Minibinder edits against the RNA 2',3'-cyclic phosphodiesterase of Sutcliffiella cohnii

A histidine on a strand, with aromatic and basic side chains around it, marks the site on this target, the RNA 2',3'-cyclic phosphodiesterase of Sutcliffiella cohnii. All structures and binding outcomes described here were computed predictions, not measurements.

Target sequence: MNTQKHYFLAVKLPETIKNDFALYTEKIKDELPFQRWVHREDLHITLAFLGYATEEQLHNINKIMPSIAKKYEALSLKLTTLNTFGKKESPRILWYGVEDNSELHALRQDIFLECERLGFSLDKRPFHPHITLARKWKGGNFSEEFLIPFHTINRLFLASEFVLYQTNLQSVPKYEIIHSYTFKEG

Starting minibinder, 94 residues: GLPKLSSAQKKRVLRRFFRSVKNDLSNYMKNNGLDVPGMSLAELREMFLELRWEKEERLYQGDEEFIQAMDDLTEEEEEEYIQEMLEQLREENQ

Structure prediction before any mutation:
């Protein structure tokens, strides 16, 4: 087993949502000049960043995560608005928000507890689901007003699975699905 | 919130952050059998930045020390840190 840095568990976005974001980002790139845009196949909602994992830890993840997935039906998620992290005048990350969803938070909590039991040291800060779109503002002084015309994806969608991603820093797209965990049928 | 950090405190936070990214890249390369001397500086820089941006994103979600320090960092200073870390990575793997 190849033990790479940056394994993580994430909600996999459906193809329709990835298509919507691909069209959306093509429209806005010239108006919102960021240095690097996330490839459509790398778009996701992070549930737990695992980092380095041993072969035993990866094996145990694949044993327990299917049973966690089967506690949940497909998640009905709603996209909200564009937001940023980083400096006010030069933000570092552009992201699209996901409306609070009690089932998503419950799923994340289940995953969090099992991963800690398996020996991972997870980020204890509050869970804020989002979809990262771009990194490092290149324009002049940034203002939140720049985002207002682009709060245009207001979609409800079903997420039917979460996945274990492995990062391959030399590839584009860089995230490879190692395992997929499908929610129960309704 | 945290009290405002001094310039010295901000520098310590930034050095710790950039060193952690370098260490993550070193571990990634070791775990994947990648040879640092055999890779171009441009390739190393791209991988460093990918890891840096992912770690930065997590820290911006509530690490107040990191936020204060990073928000005060100029582009010139940032580039100096990146260059220093890449140089250290190559020296450590000669």

That histidine, target H130, and nearby T132 were hydrogen bonded to E57 on the binder's second helix. Other glutamates on this helix paired with target R36, R92 and K174, while binder Y28, M47 and L51 gathered around target L169. Each candidate was made from the best design at that point, called the parent sequence, and compared with it.

As a result of L59→N/D71→A/E78→Q, predicted affinity decreased sharply. The candidate could not be placed reliably on the target. In the parent sequence, binder D71 had hydrogen bonded to the backbone of target K87, binder E78 had formed salt bridges with target R92 and K136, and binder L59 had only grazed target R125. Losing the acids was a plausible cause, though no edit was isolated.

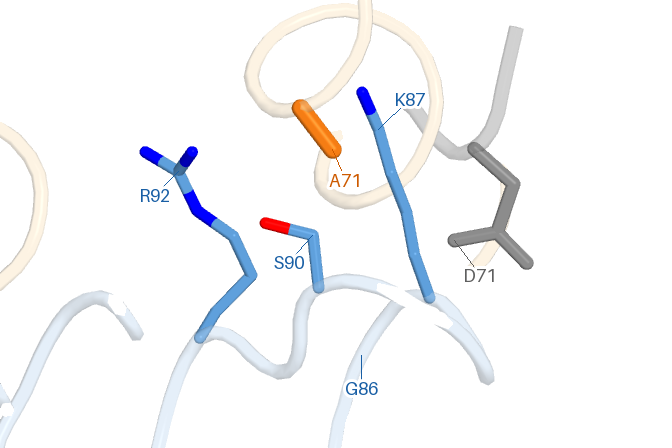
D71→A laid onto the parent pose near target G86, K87 and R92, with the old side chain gray, the new one orange and target residues blue. Throughout, dashed lines are the polar contacts of just the one model drawn; some don't hold up in repeat predictions, and the text doesn't count them.

E50→S left the binder's modelled hold about as it was, and was not kept. On helix 2, the glutamate had formed salt bridges with target R36 and K174. Serine hydrogen bonded to K174, while binder W53 gained contact with target R92 and K136, which may have offset the lost charge pairs.

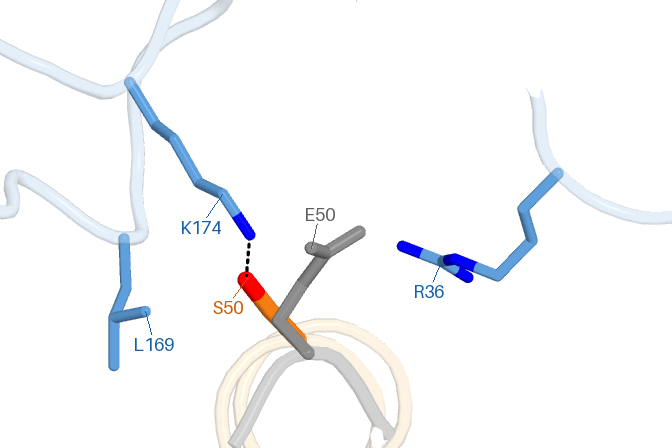
E50→S with target R36, L169 and K174.

W53→F was predicted to be neutral for binding, and the parent sequence stood. Like tryptophan, phenylalanine at this helix 2 position lay against target R36 and R135. It lost a backbone hydrogen bond to R135 but reached target K136, suggesting that the larger ring offered nothing essential.

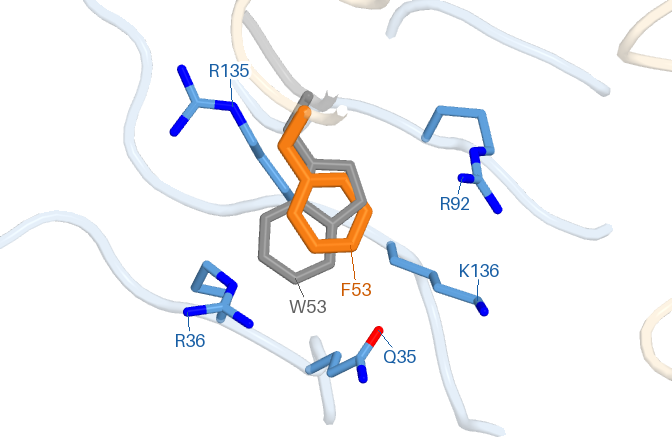
W53→F among target R36, R92, R135 and K136.

The model indicated that L49→I/E50→S/Q61→F would probably improve binding, and this candidate became the parent sequence. In the loop after helix 2, binder Q61 had met only target F85, whereas phenylalanine also reached W95, H128 and H130. Binder S50 again bonded to target K174, and position 49 had no steady contact before or after. A ring settling among rings was an appealing explanation, but the edits arrived together.

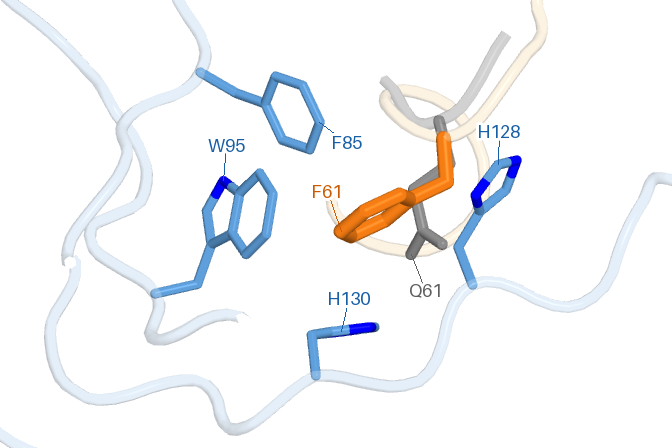
Q61→F with target F85, W95, H128 and H130.

With E46→D/F61→L/E78→K, computed affinity fell steeply, and no dependable complex emerged. Binder E46 had paired with target R36, and aspartate may have been too short to do so. Leucine removed the ring facing the target's aromatic cluster, and lysine reversed the charge of a helix 4 residue that had paired with target R92. Any of these could have contributed.

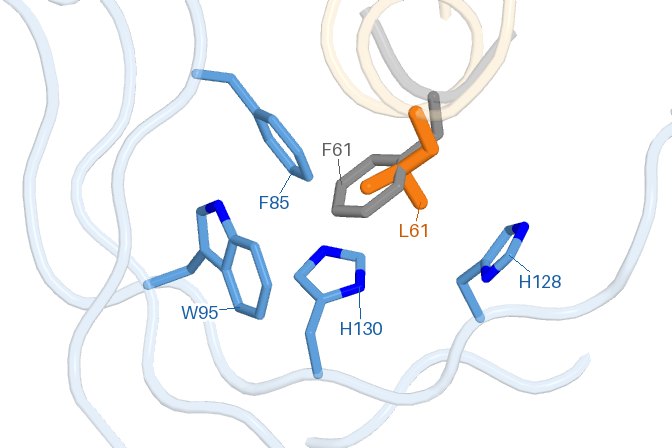
F61→L beside target F85, W95, H128 and H130.

Once Y28→F/D63→E/E75→A was introduced, the binder was predicted to bind far more loosely. Without its hydroxyl, binder residue 28 on helix 1 lay against target N168 and L169 but could not hydrogen bond to the L169 backbone. Alanine on helix 4 gave up a salt bridge to target K138, and binder Y60 and F61 lost touch with target I93 and W95, respectively. New contacts, including binder E63 against target R125, apparently did not compensate.

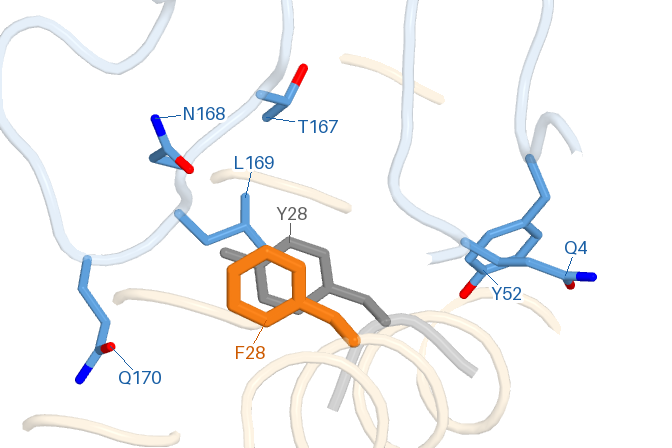
Y28→F with target Y52, N168, L169 and Q170.

Predicted affinity held after E75→D, which was not carried forward. The shorter acid on helix 4 formed its salt bridge with target K136 instead of K138. These flexible loop lysines seemed able to accommodate either length.

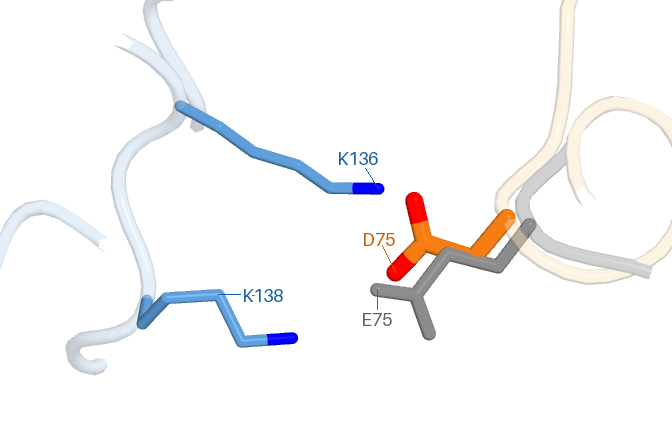
E75→D with target K136 and K138.

N32→W/R58→K/L59→M left the modelled hold looser than that of the parent sequence. Tryptophan on helix 1 reached target K5 and N168, where asparagine had made no steady contact. On helix 2, lysine preserved the arginine's contact with target F49 and its backbone hydrogen bond to target R125, and residue 59 still only skimmed R125. The contacts did not explain the decline.

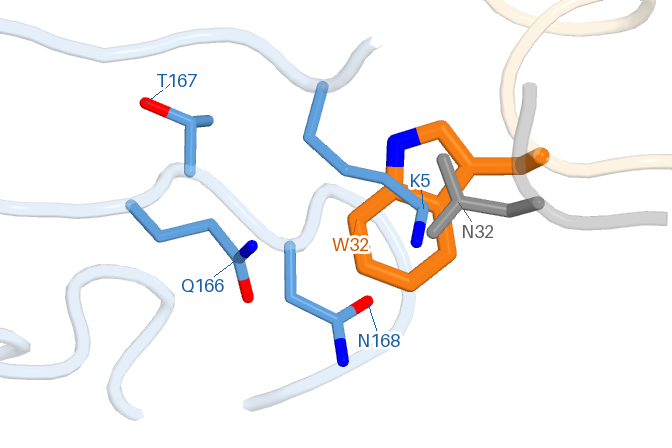
N32→W near target K5, T167 and N168.

N31→G was predicted to benefit binding and entered the parent sequence. On helix 1, asparagine had rested against target Q4 and hydrogen bonded to its backbone, while glycine merely brushed target N2 through K5. The contacts alone did not account for the gain. Removing the side chain may have let the helix sit more comfortably beside the target's N-terminus.

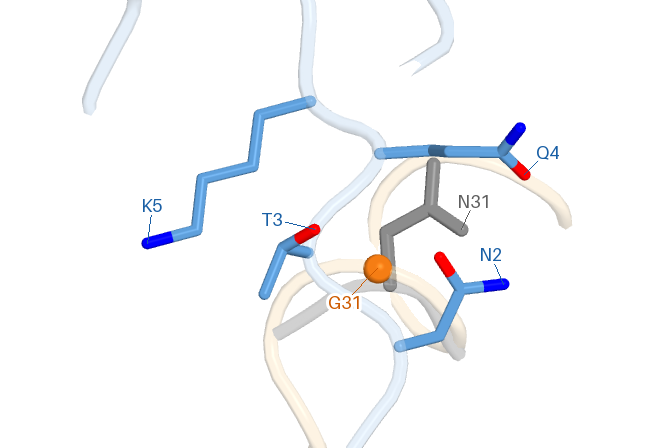
N31→G beside target N2, T3, Q4 and K5.

Binding was expected to improve with M39→F/R52→Q/W53→D, and all three edits were carried forward. Binder F39, in a loop, settled against target Q170, which methionine had scarcely reached. On helix 2, glutamine removed a positive charge close to target R92, and aspartate formed salt bridges with target R36 and R135 while keeping the backbone hydrogen bond to R135. Binder E46 lost its own bridge to R36. A better charge match to this basic surface was a reasonable reading, though no single edit could be credited.

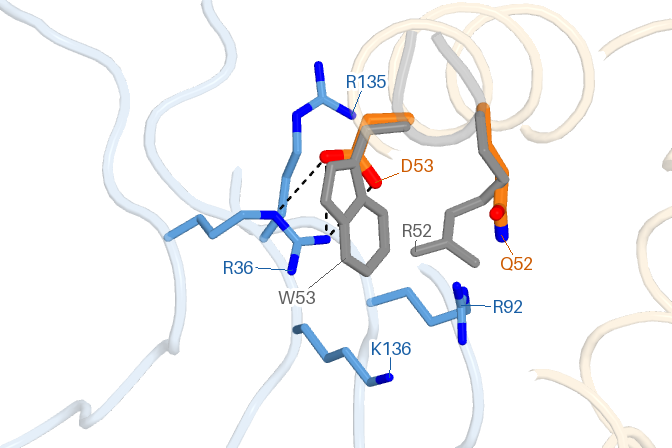
R52→Q/W53→D among target R36, R92, R135 and K136.

With L25→I/M47→Q/L51→H, predicted affinity dropped a long way. On helix 2, binder M47 and L51 had both pressed against target L169. Glutamine hardly reached it, histidine kept that contact but lost target H6, and binder I25 made no steady contact. Binder Y28 also stopped packing against L169, and binder F39 and S50 lost their links to target Q170 and K174. Polar side chains probably made a poor cover for the target's leucine.

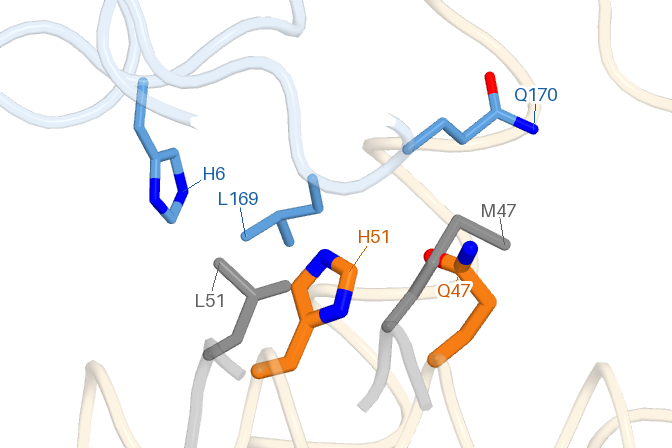
M47→Q/L51→H with target H6, L169 and Q170.

Carrying D24→S/R58→L/M70→Q, the binder bound more loosely in the model. Binder residue 24 lost its backbone hydrogen bond to target Y52. Leucine on helix 2 lost the arginine's contact with target F49 and the backbone bond to target R125, and glutamine on helix 3 only grazed target R92, where methionine had rested. Each position gave something up, so the cost could not be assigned.

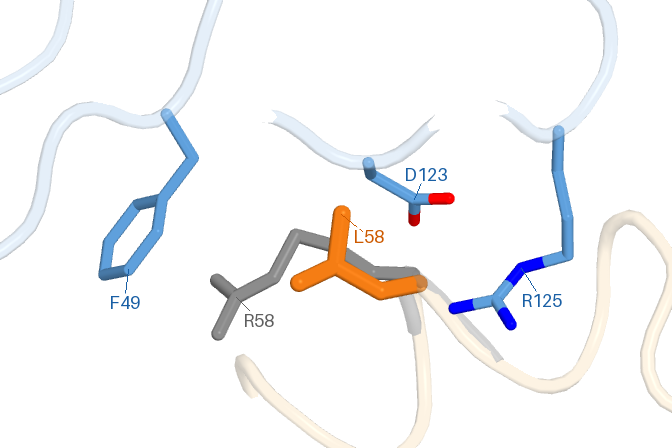
R58→L near target F49, D123 and R125.

As a result of F39→L/E54→D/E75→D, computed affinity decreased greatly, and the binder's placement became uncertain. Binder E54 on helix 2 had formed a salt bridge with target K174 and a hydrogen bond with Y175, while binder F39 had lain against target Q170. Since E75→D alone had been tolerated in an earlier parent sequence, the shorter reach at 54 or the lost ring at 39 seemed likelier causes.

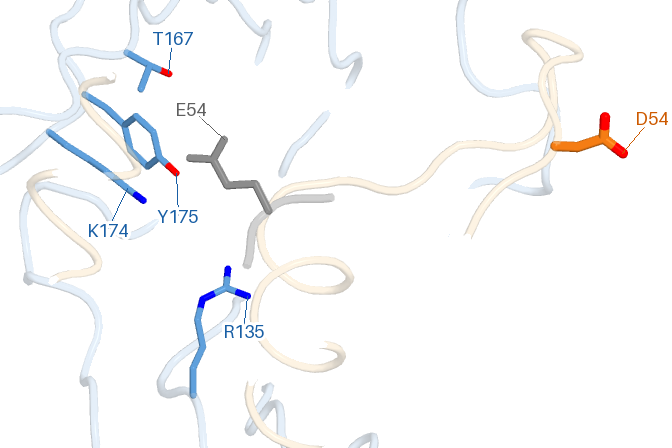
E54→D laid onto the parent pose near target R135, K174 and Y175.

F61→Q left the predicted hold about where it was, and phenylalanine stayed in the parent sequence. The restored glutamine touched target F85 but gave up W95, H128 and H130, while binder D71 regained its hydrogen bond to the backbone of target K87. The ring thus appeared dispensable in this background, which cautioned against crediting it alone for the earlier gain.

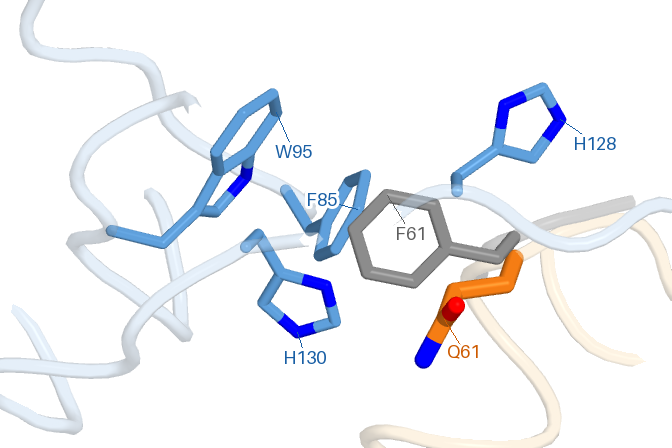
F61→Q with target F85, W95, H128 and H130.

S50→E/E57→D/E75→D was predicted to be neutral and was not adopted. Binder D57 kept the hydrogen bonds to target H130 and T132 but lost contact with I93 and the salt bridge to R135. Binder E50 formed a salt bridge with target K174, and binder D75 held target K136 but not K138. The shorter acid at 57 may have sufficed, or gains and losses may have cancelled.

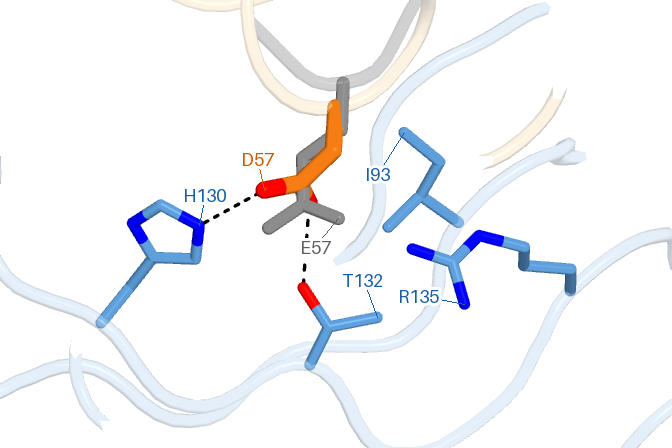
E57→D among target I93, H130, T132 and R135.

By the model's account, L73→M would probably leave binding untouched, so leucine stayed. This binder loop residue made a backbone hydrogen bond to target K87 in both versions, an interaction that presumably depended little on the side chain.

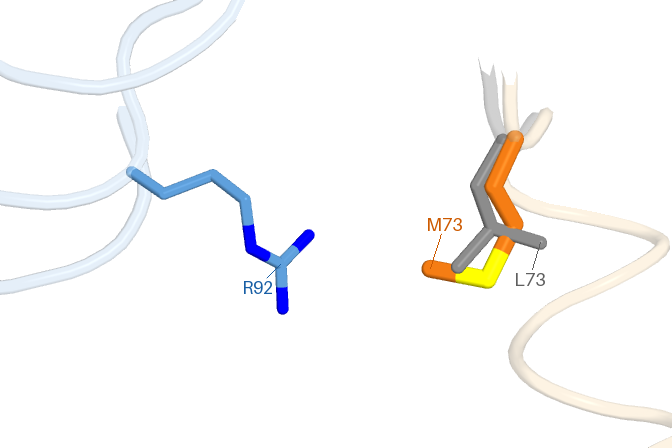
L73→M near target R92.

With Y28→L/E57→N/F61→L, predicted affinity fell heavily. Binder L28 lay against target K5, H6 and Y52, without the tyrosine's hydrogen bonds to target Y52 and L169. Binder N57 hydrogen bonded to target T132 and R135 but lost H130 and the salt bridge, and binder L61 reached only target F85. Because glutamine had been tolerated at 61, the edits at 28 and 57 were the stronger suspects.

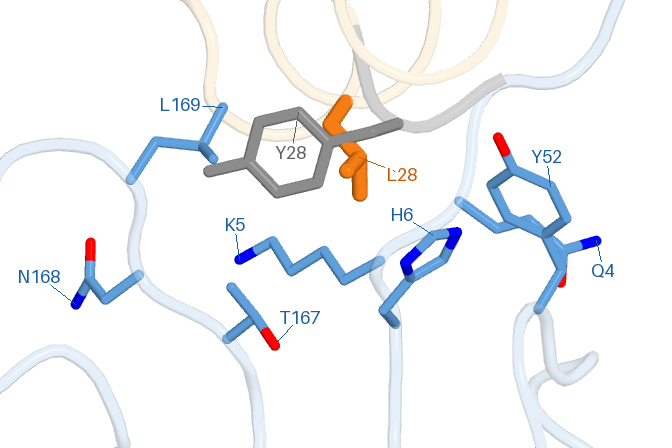
Y28→L with target K5, H6, Y52 and L169.

Once L34→E was made, the binder was expected to bind much as before, and the edit was not kept. Leucine and glutamate alike only brushed target Q170 from this binder loop, so the position probably lay too far toward the rim for the change to matter.

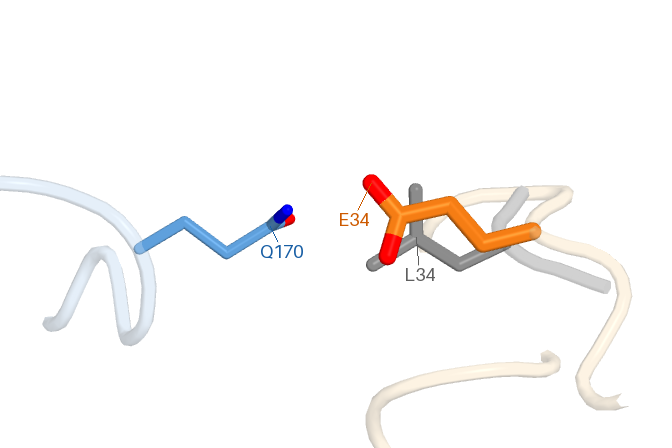
L34→E beside target Q170.

The best design overall carried N31→G/M39→F/L49→I/E50→S/R52→Q/W53→D/Q61→F. It was predicted to bind far better than the starting design, with a confidently modelled interface.

Final sequence: GLPKLSSAQKKRVLRRFFRSVKNDLSNYMKGNGLDVPGFSLAELREMFISLQDEKEERLYFGDEEFIQAMDDLTEEEEEEYIQEMLEQLREENQ

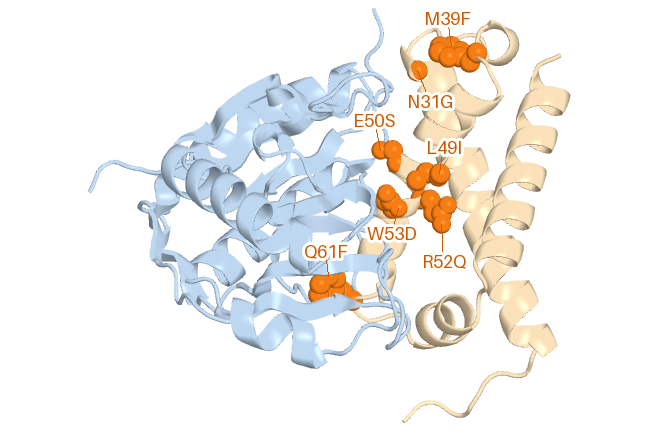
The final complex, with the target pale blue, the binder pale orange and side chains that differ from the start as orange spheres.

The predictions favored an acidic second helix laid across the target's basic site. Binder D53 paired with target R36 and R135, binder E54 with target K174 and Y175, and binder E56 with target R92, while an acid at binder 57 bonded to target H130 and T132. On helix 4, acids at 75 and 78 met target K136, K138 and R92, with either length tolerated at 75.

They also favored nonpolar side chains at binder 47 and 51 around target L169, with a tyrosine at binder 28 bonding to that leucine's backbone. Binder F39, R58, Y60 and M70 supplied further packing, and glycine was preferred to asparagine at 31. Binder positions 34, 50, 61 and 73 each tolerated the alternative tried there alone.

The changes to avoid, by these predictions, were polar replacements at binder 47 and 51, loss of the hydroxyl at 28, a shorter acid at 54, replacement of R58, and loss of negative charge at 57, 75 or 78. Each warning came from candidates with several edits and remained an inference.